# A minibinder against a Nocardioides Mce-associated membrane protein

Target, the Mce-associated membrane protein (possibly a single domain of it): MTLLLALACVGTGLLARTAVEASTREDRRQDALEVAEQAAAAILSYDHARLDEDVEAARAFLTPSFAREYAEYTGSTVEPRARRYRAVLTTEVLASGLETIEGEEATVLLYLNQTTRSSQLVAPRLDVSTVEIRLVWTDGQWLVAGVEPI

Starting binder, 67 residues: VSEYKRRKKEERRQMLREFAEEHGGIDEDALENEEVLSKLYNFLLKKPGVNPFLFLFYLYFERRRRR

Co-folded model of the target and the binder:
């Protein structure tokens, strides 16, 4: 009787621990996907009329080092084209999938619908794109450390 | 996945070669030139299946990885 109760308690404790660990892993997986989707839309959307605001909002998703590189990229490459051609790039996530998640790193693959409006175009142009986003777990949250167009 | 990425890189290189042929060639430093970047942007804007901002994003960060 006592031994069977002890085994049942241990078995119940192991099952509870396993269930909590599985729930925590699923929460972090879902969190990584949500962050990657929100970040992709923010990082890869630009409005010539709100560019400074758009860039600042996107930087909130990024590690400090990538945020600095991103600000340099947008200032040198995006802003001159966006201002000259009154361009608006809108990015919408069509689908995402977690490629890897190990320890404090994750990689998300995203399929994007990108709409370009410009003074050079009679009508908006649609493009489907694929990017890989690398996330790092920092201070209780996922931050984007890199984006690689595929 | 690796083969897909390699193929996409080659497609981008081909696109840059087409651009260079139409514009009398470009050197490595030309991609830091505002006039060349604007011409490349306009070239890419005419190519189907290629978003010009995403292409320029790729070029910017690809070159920084080589440094």
């Amino acid at each position: 009787m006592t031994l069977l109760l002890a085994l049942a308690c241990v078995g119940t404790g192991l099952l509870a621990r396993t269930a909590v660990e599985a729930s925590t892993r699923e929460d972090r997986r879902q969190d990584a996907l949500e962050v990657a989707e929100q970040a992709a839309a923010a990082i890869l959307s630009y409005d010539h009329a709100r560019l400074d605001e758009d860039v600042e909002a996107a930087r909130a998703f990024l590690t400090p080092s990538f945020a600095r590189e991103y600000a340099e990229y947008t200032g040198s490459t995006v802003e001159p084209r966006a201002r000259r051609y009154r361009a608006v790039l809108t990015t919408e996530v069509l689908a995402s999938g977690l490629e890897t998640i190990e320890g404090e790193e994750a990689t998300v693959l995203l399929y994007l619908n990108q709409t370009t409006r410009s003074s050079q175009l009679v009508a908006p142009r649609l493009d489907v794109s694929t990017v890989e986003i690398r996330l790092v777990w920092t201070d209780g949250q996922w931050l984007v450390a890199g984006v690689e167009p595929i | 996945v690796s083969e897909y990425k390699r193929r996409k890189k080659e497609e981008r290189r081909q696109m840059l070669r087409e651009f260079a042929e139409e514009h009398g060639g470009i050197d490595e430093d030309a991609l830091e030139n505002e006039e060349v970047l604007s011409k490349l942007y306009n070239f890419l804007l005419k190519k189907p299946g290629v978003n010009p901002f995403l292409f320029l994003f790729y070029l910017y960060f690809e070159r920084r990885r080589r440094r």

The site spans target helices, strands and loops. Binder helix 1 lies against target Ile150, helix 3 faces Arg81 and Tyr85, and the following loop meets Arg125 and Asp127. Helix 4 covers a largely hydrophobic surface that includes target Leu44, Tyr73 and Pro149.

All structures and binding outcomes here come from computation, not experiment. Each trial mutates the template, the best binder so far, and is compared with it.

## Trial 1: Tyr4Ser and Arg12Lys

The predicted effect of Tyr4Ser with Arg12Lys is unfavorable for binding. In helix 1, Tyr4 and Arg12 pack on target Ile150, and Arg12 hydrogen-bonds to the nearby target backbone. Neither replacement holds a steady contact, and binder Lys5 and Lys8 also let go, suggesting that the helix loses its anchorage.

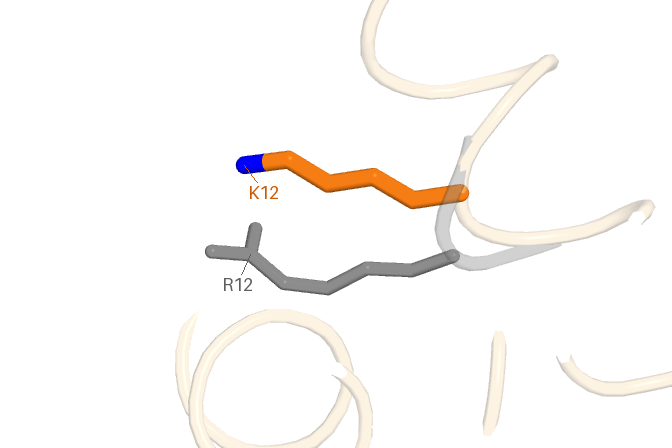
Arg12Lys, with the old binder overlaid on the new pose and no target residue near enough to draw (close-ups show old side chains gray, new ones orange and target residues blue). Throughout, dashed lines are the polar contacts of just the one model drawn; the discussion ignores those that don't recur across predictions.

## Trial 2: Tyr4Phe and Phe57Leu

Under Tyr4Phe and Phe57Leu, predicted affinity hardly moves. Phe4 still packs on target Ile150, so the hydroxyl seems dispensable. In helix 4, the smaller Leu57 gives up target Leu44 and Val147 but keeps Tyr73 and Pro149. The template stays.

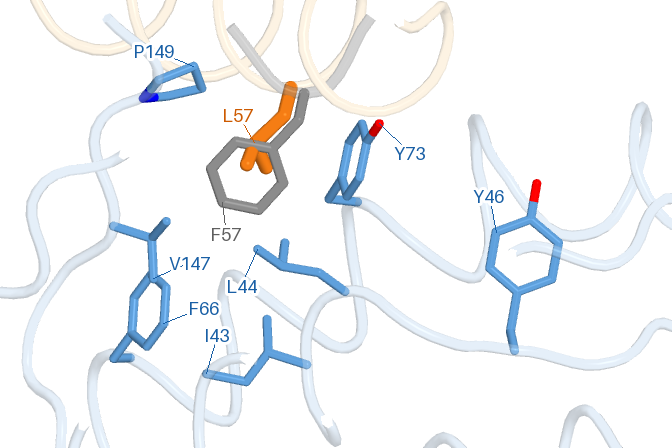
Phe57Leu among target Leu44, Tyr73, Val147 and Pro149.

## Trial 3: Phe53Thr and Leu54Phe

With Phe53Thr and Leu54Phe, modelled binding is about the same, and neither is kept. Thr53 loses packing on target Val78 and Ala87 but hydrogen-bonds to Tyr46. Phe54 trades target Leu44 and Val131 for Gln114 and Ser129. Gains and losses along helix 4 may balance.

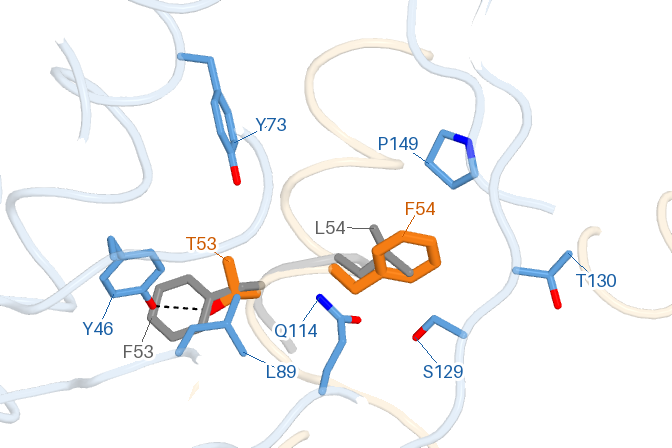
Phe53Thr and Leu54Phe near target Tyr46, Leu89, Gln114 and Pro149.

## Trial 4: Glu34Ile and Leu54Glu

The computed effect of Glu34Ile with Leu54Glu is strongly unfavorable. Ile34, in helix 3, cannot keep the salt bridge to target Arg81. Glu54 retains target Pro149 but loses Leu44 and Val131. Placing a carboxylate on this nonpolar patch is probably costly, though either mutation could contribute.

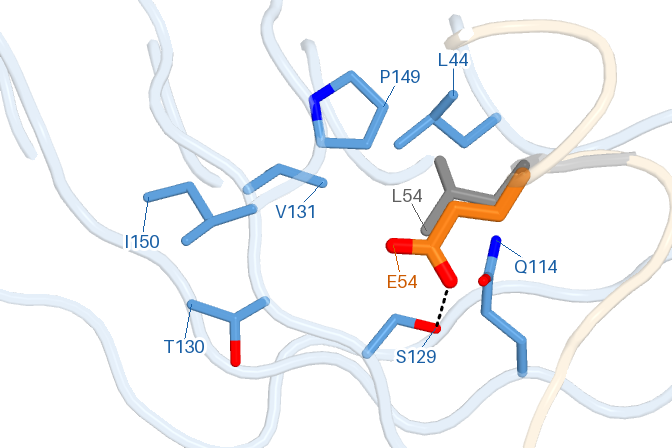
Leu54Glu near target Leu44, Val131 and Pro149.

## Trial 5: Tyr4Phe and Leu37Gly

Under Tyr4Phe and Leu37Gly, predicted affinity moves downward. Phe4 is tolerated in trial 2, which points to Gly37. It removes nearly all of leucine's packing on target Arg81 and may loosen helix 3. Binder Glu34 also loses its salt bridge to that arginine, and Ser38 its hydrogen bond.

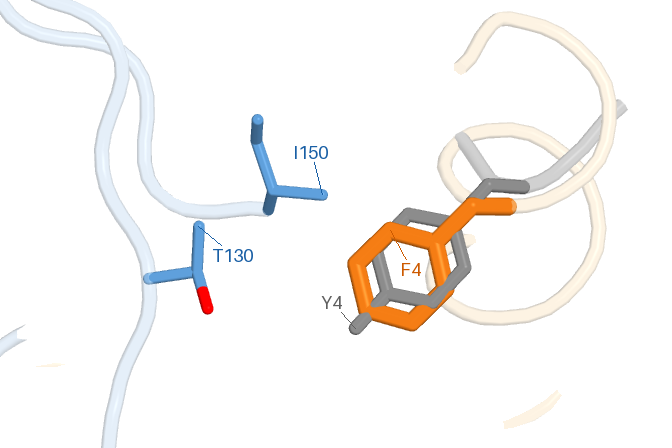
Tyr4Phe beside target Thr130 and Ile150.

## Trial 6: Ser38Asp and Tyr58Trp

With Ser38Asp and Tyr58Trp, modelled binding is better, and this design becomes the template. Where Ser38 hydrogen-bonds to target Arg81, Asp38 forms salt bridges with Arg81 and Arg84 and packs against Tyr85. Trp58 rests on target Pro149 as tyrosine does. Charge pairing is the likelier explanation, although neither mutation is tested alone.

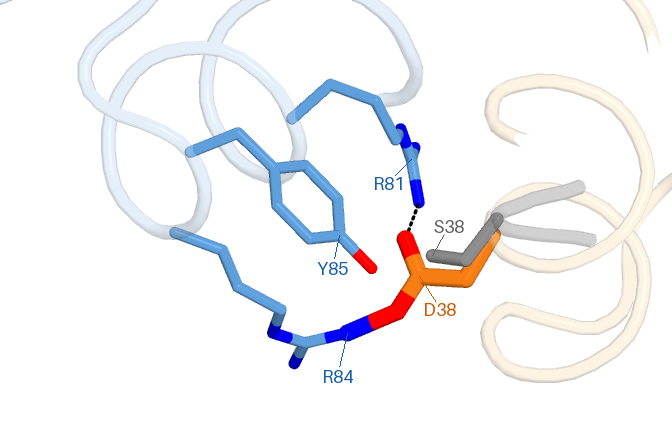
Ser38Asp with target Arg81, Arg84 and Tyr85.

## Trial 7: Gly49Asp and Phe61His

The predicted effect of Gly49Asp with Phe61His is severely unfavorable, and the binder cannot be placed reliably. In the template, loop residue Gly49 grazes target Arg125 and Asp127, while Phe61 packs on Phe66, Glu69 and Tyr73. Repulsion from Asp127 or a more polar ring at 61 could be responsible, but both are conjecture.

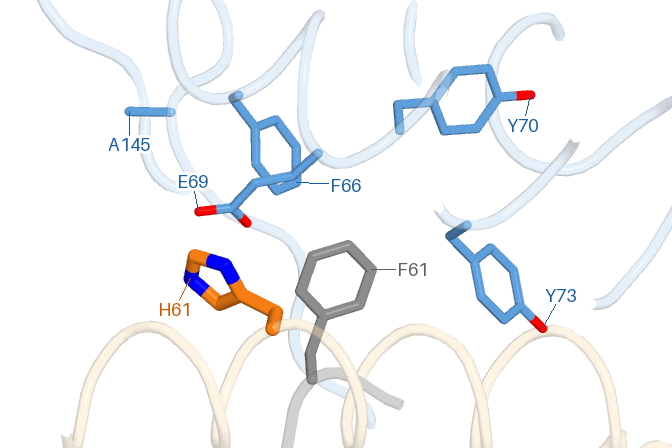
Phe61His near target Phe66, Glu69 and Tyr73.

## Trial 8: Arg12Tyr and Tyr60Met

Under Arg12Tyr and Tyr60Met, expected affinity falls sharply. Tyr12 keeps target Pro149 but loses the hydrogen bond to Ile150's backbone. Met60 keeps target Tyr73 but loses Glu72. Binder Tyr4 and Phe61 also slip off Ile150 and Tyr73 respectively, so both helices may sit less well.

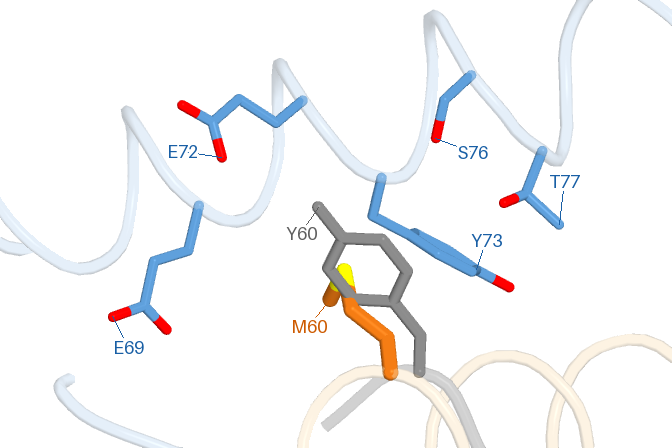
Tyr60Met beside target Glu72 and Tyr73.

## Trial 9: Glu34Asn and Asn42Glu

With Glu34Asn and Asn42Glu, predicted binding is better, and both enter the template. Asn34 replaces the salt bridge to target Arg81 with hydrogen bonds. Glu42 gives up target Gln120 but packs on Tyr85 while still hydrogen-bonding to it, and binder Asp38's backbone now bonds to Tyr85 too. Together they may seat helix 3 more snugly.

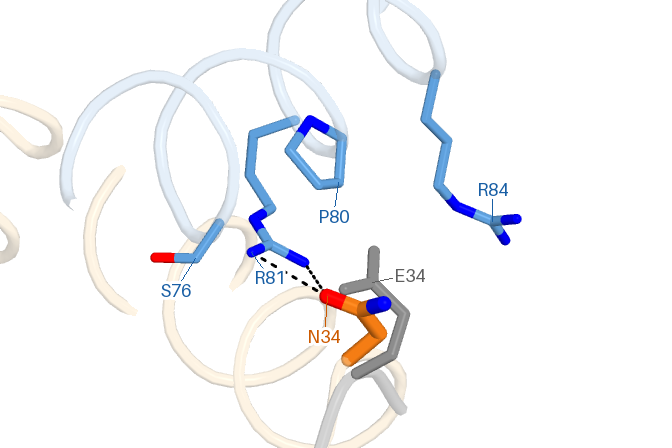
Glu34Asn near target Pro80, Arg81 and Arg84.

## Trial 10: Leu37Ala and Tyr41Lys

The modelled effect of Leu37Ala with Tyr41Lys is strongly unfavorable. Ala37 scarcely reaches target Arg81. Lys41 gains a hydrogen bond to target Gln120 but loses the ring's packing on Tyr85. Thinner packing and a positive charge beside Arg81 could both hurt.

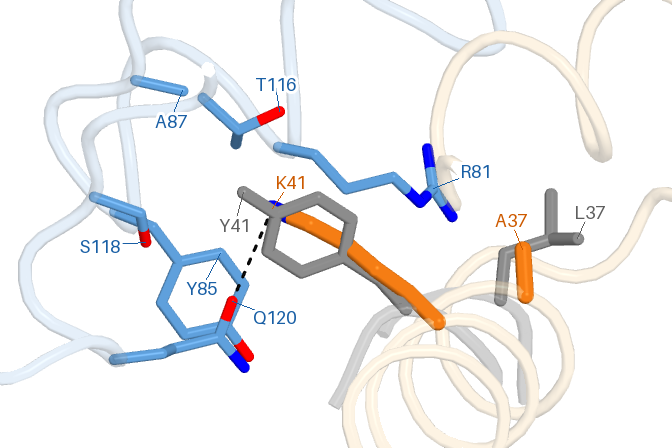
Leu37Ala and Tyr41Lys near target Arg81, Tyr85 and Gln120.

## Trial 11: Leu54Phe and Phe57Tyr

Under Leu54Phe and Phe57Tyr, computed affinity holds roughly steady. Phe54 again exchanges target Leu44 for Gln114 and Ser129. Tyr57 preserves phenylalanine's packing and hydrogen-bonds to the backbone of target Val147, perhaps only repaying the water its hydroxyl sheds. The template stays.

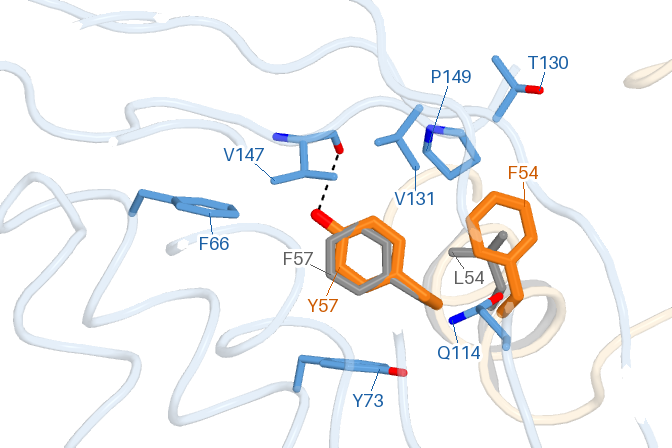
Leu54Phe and Phe57Tyr among target Tyr73, Gln114, Val147 and Pro149.

## Trial 12: Pro48Glu and Leu54Met

With Pro48Glu and Leu54Met, predicted binding is essentially unaffected, and neither is retained. Loop position 48 only brushes target Arg125 either way. Met54 keeps target Leu44 and Pro149 and swaps Val131 for Gln114, consistent with a patch that accepts various large hydrophobic residues.

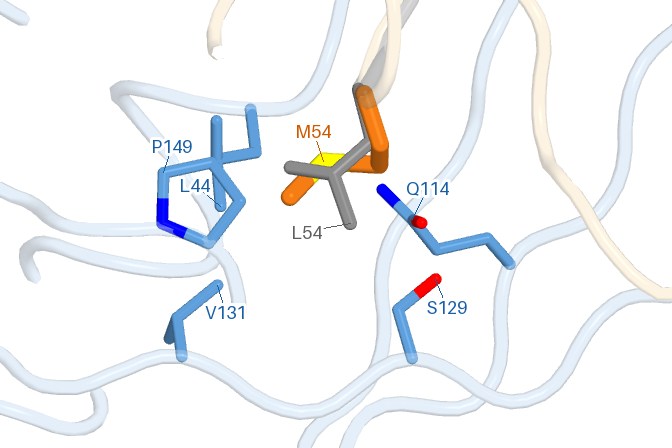
Leu54Met among target Leu44, Gln114, Val131 and Pro149.

## Trial 13: Lys5Arg and Gly49Ala

The expected effect of Lys5Arg with Gly49Ala is about neutral, leaving the template in place. Arg5 keeps the salt bridge to target Glu132 and adds another to Glu99, but surface ion pairs often contribute little. Ala49 remains at the margin of the interface.

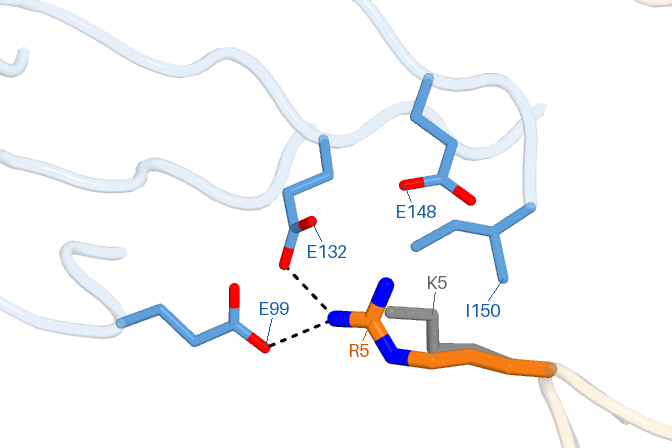
Lys5Arg near target Glu99, Glu132 and Ile150.

## Trial 14: Tyr41Trp and Gly49Arg

Under Tyr41Trp and Gly49Arg, predicted affinity barely moves, and the template stands. Trp41 preserves packing on target Arg81 and Tyr85, reaches Ala87 and hydrogen-bonds to Gln120. Binder Phe53 loses Arg81, possibly offsetting those gains. Arg49, like glycine, only skims the target.

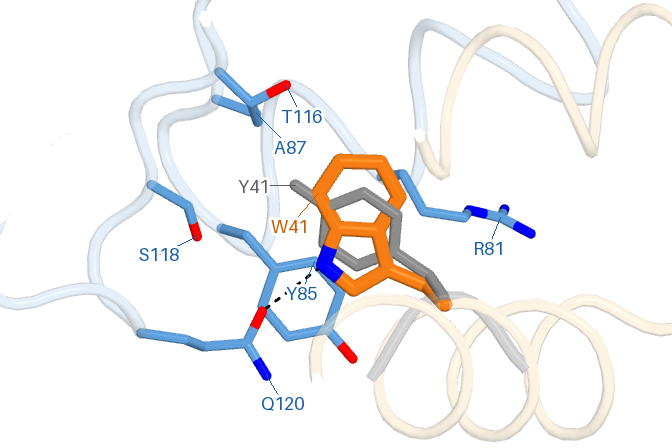
Tyr41Trp among target Arg81, Tyr85, Ala87 and Gln120.

## Trial 15: Asp38Val and Asn51Asp

With Asp38Val and Asn51Asp, modelled binding is far worse. Val38 forfeits the salt bridges to target Arg81 and Arg84. In the loop, Asn51 hydrogen-bonds to target Thr116 and Asp127; Asp51 keeps the Thr116 bond but brings a like charge close to Asp127. Both changes plausibly spoil the charge match.

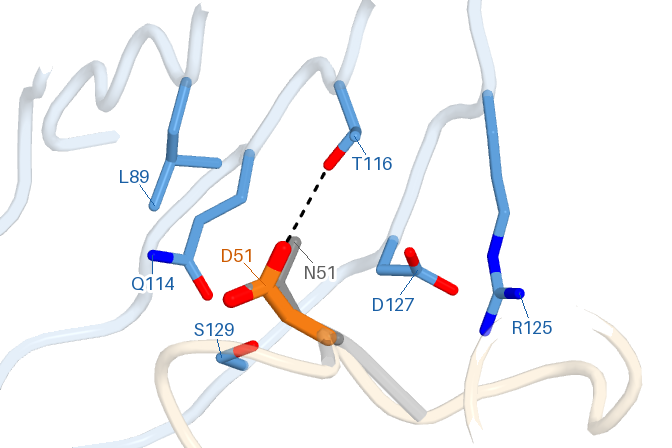
Asn51Asp near target Gln114, Thr116 and Asp127.

## Trial 16: Lys8Met and Arg12Leu

The computed effect of Lys8Met with Arg12Leu is roughly neutral, and neither is adopted. Met8 packs on target Ile150 as lysine does, while Leu12 has no lasting contact. Arg12's hydrogen bond therefore seems dispensable here, and its loss alone is unlikely to explain trials 1 and 8.

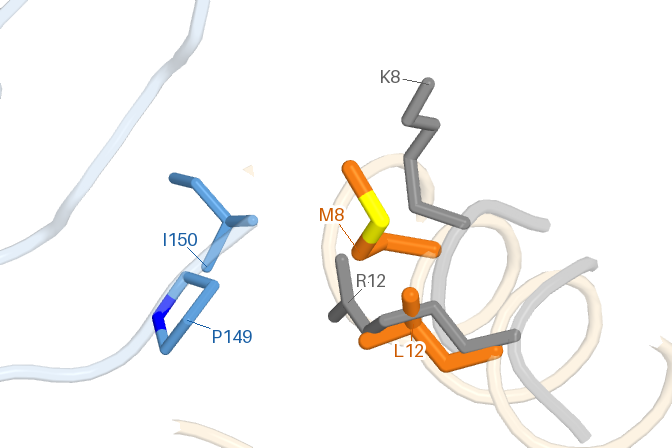
Lys8Met and Arg12Leu near target Pro149 and Ile150.

## Trial 17: Asp38Leu and Leu59Ile

Under Asp38Leu and Leu59Ile, predicted affinity drops steeply. Leu38 packs on target Arg81, Arg84 and Tyr85 but forms no salt bridges. Position 59 stays out of steady contact, so the lost carboxylate is the likely cause.

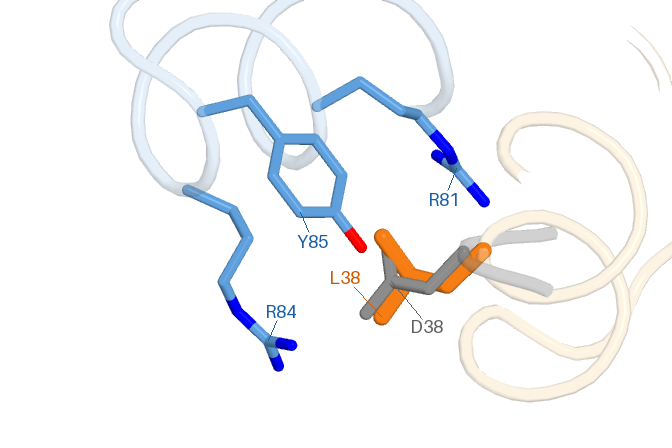
Asp38Leu with target Arg81, Arg84 and Tyr85.

## Trial 18: Lys8Arg and Leu37Phe

With Lys8Arg and Leu37Phe, modelled binding is worse. Arg8 adds a hydrogen bond to the backbone of target Ile150, and Phe37 still packs on Arg81. Binder Asp38 loses packing on target Arg84, but the contacts do not clearly explain the decline.

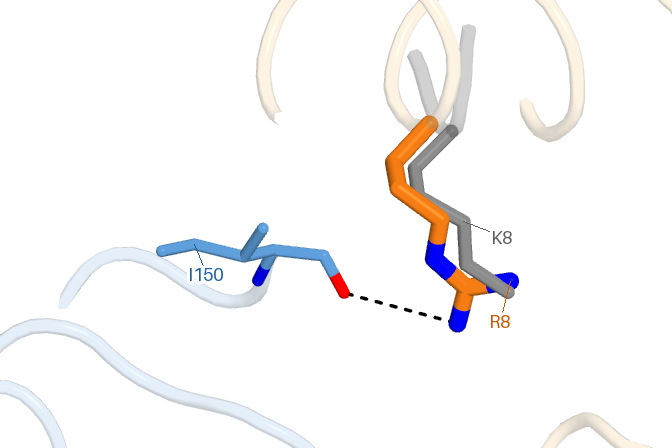
Lys8Arg beside target Ile150.

## The final design

The best design is the template from trial 9: VSEYKRRKKEERRQMLREFAEEHGGIDEDALENNEVLDKLYEFLLKKPGVNPFLFLFWLYFERRRRR

It carries Glu34Asn, Ser38Asp, Asn42Glu and Tyr58Trp, has a confidently modelled interface and is predicted to bind better than the starting binder.

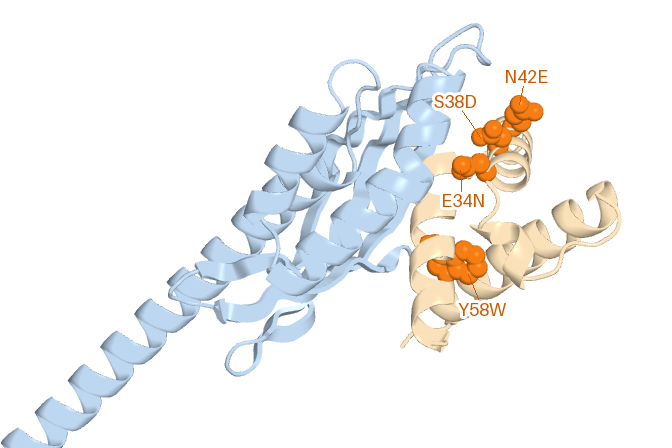
The final complex, with the target pale blue, the binder pale orange and side chains that differ from the start as orange spheres.

## What this target wants

Because mutations come in pairs, single-position preferences are inferences. Against target Arg81, Arg84 and Tyr85, the predictions favor aspartate at binder position 38, leucine at 37, an aromatic ring at 41, and Asn34 together with Glu42.

On helix 4, they favor a large hydrophobic residue at 54 and accept phenylalanine, tyrosine or leucine at 57. Tyr60 and Phe61, beside target Tyr73, are best retained. So are Asn51, hydrogen-bonded to target Thr116 and Asp127, and a ring at 4 against target Ile150.

The predictions disfavor valine or leucine at 38, glycine, alanine or phenylalanine at 37, lysine at 41, and acids at 49, 51 or 54. Extra polar contacts from Arg5, Trp41 or Tyr57 bring no clear predicted gain.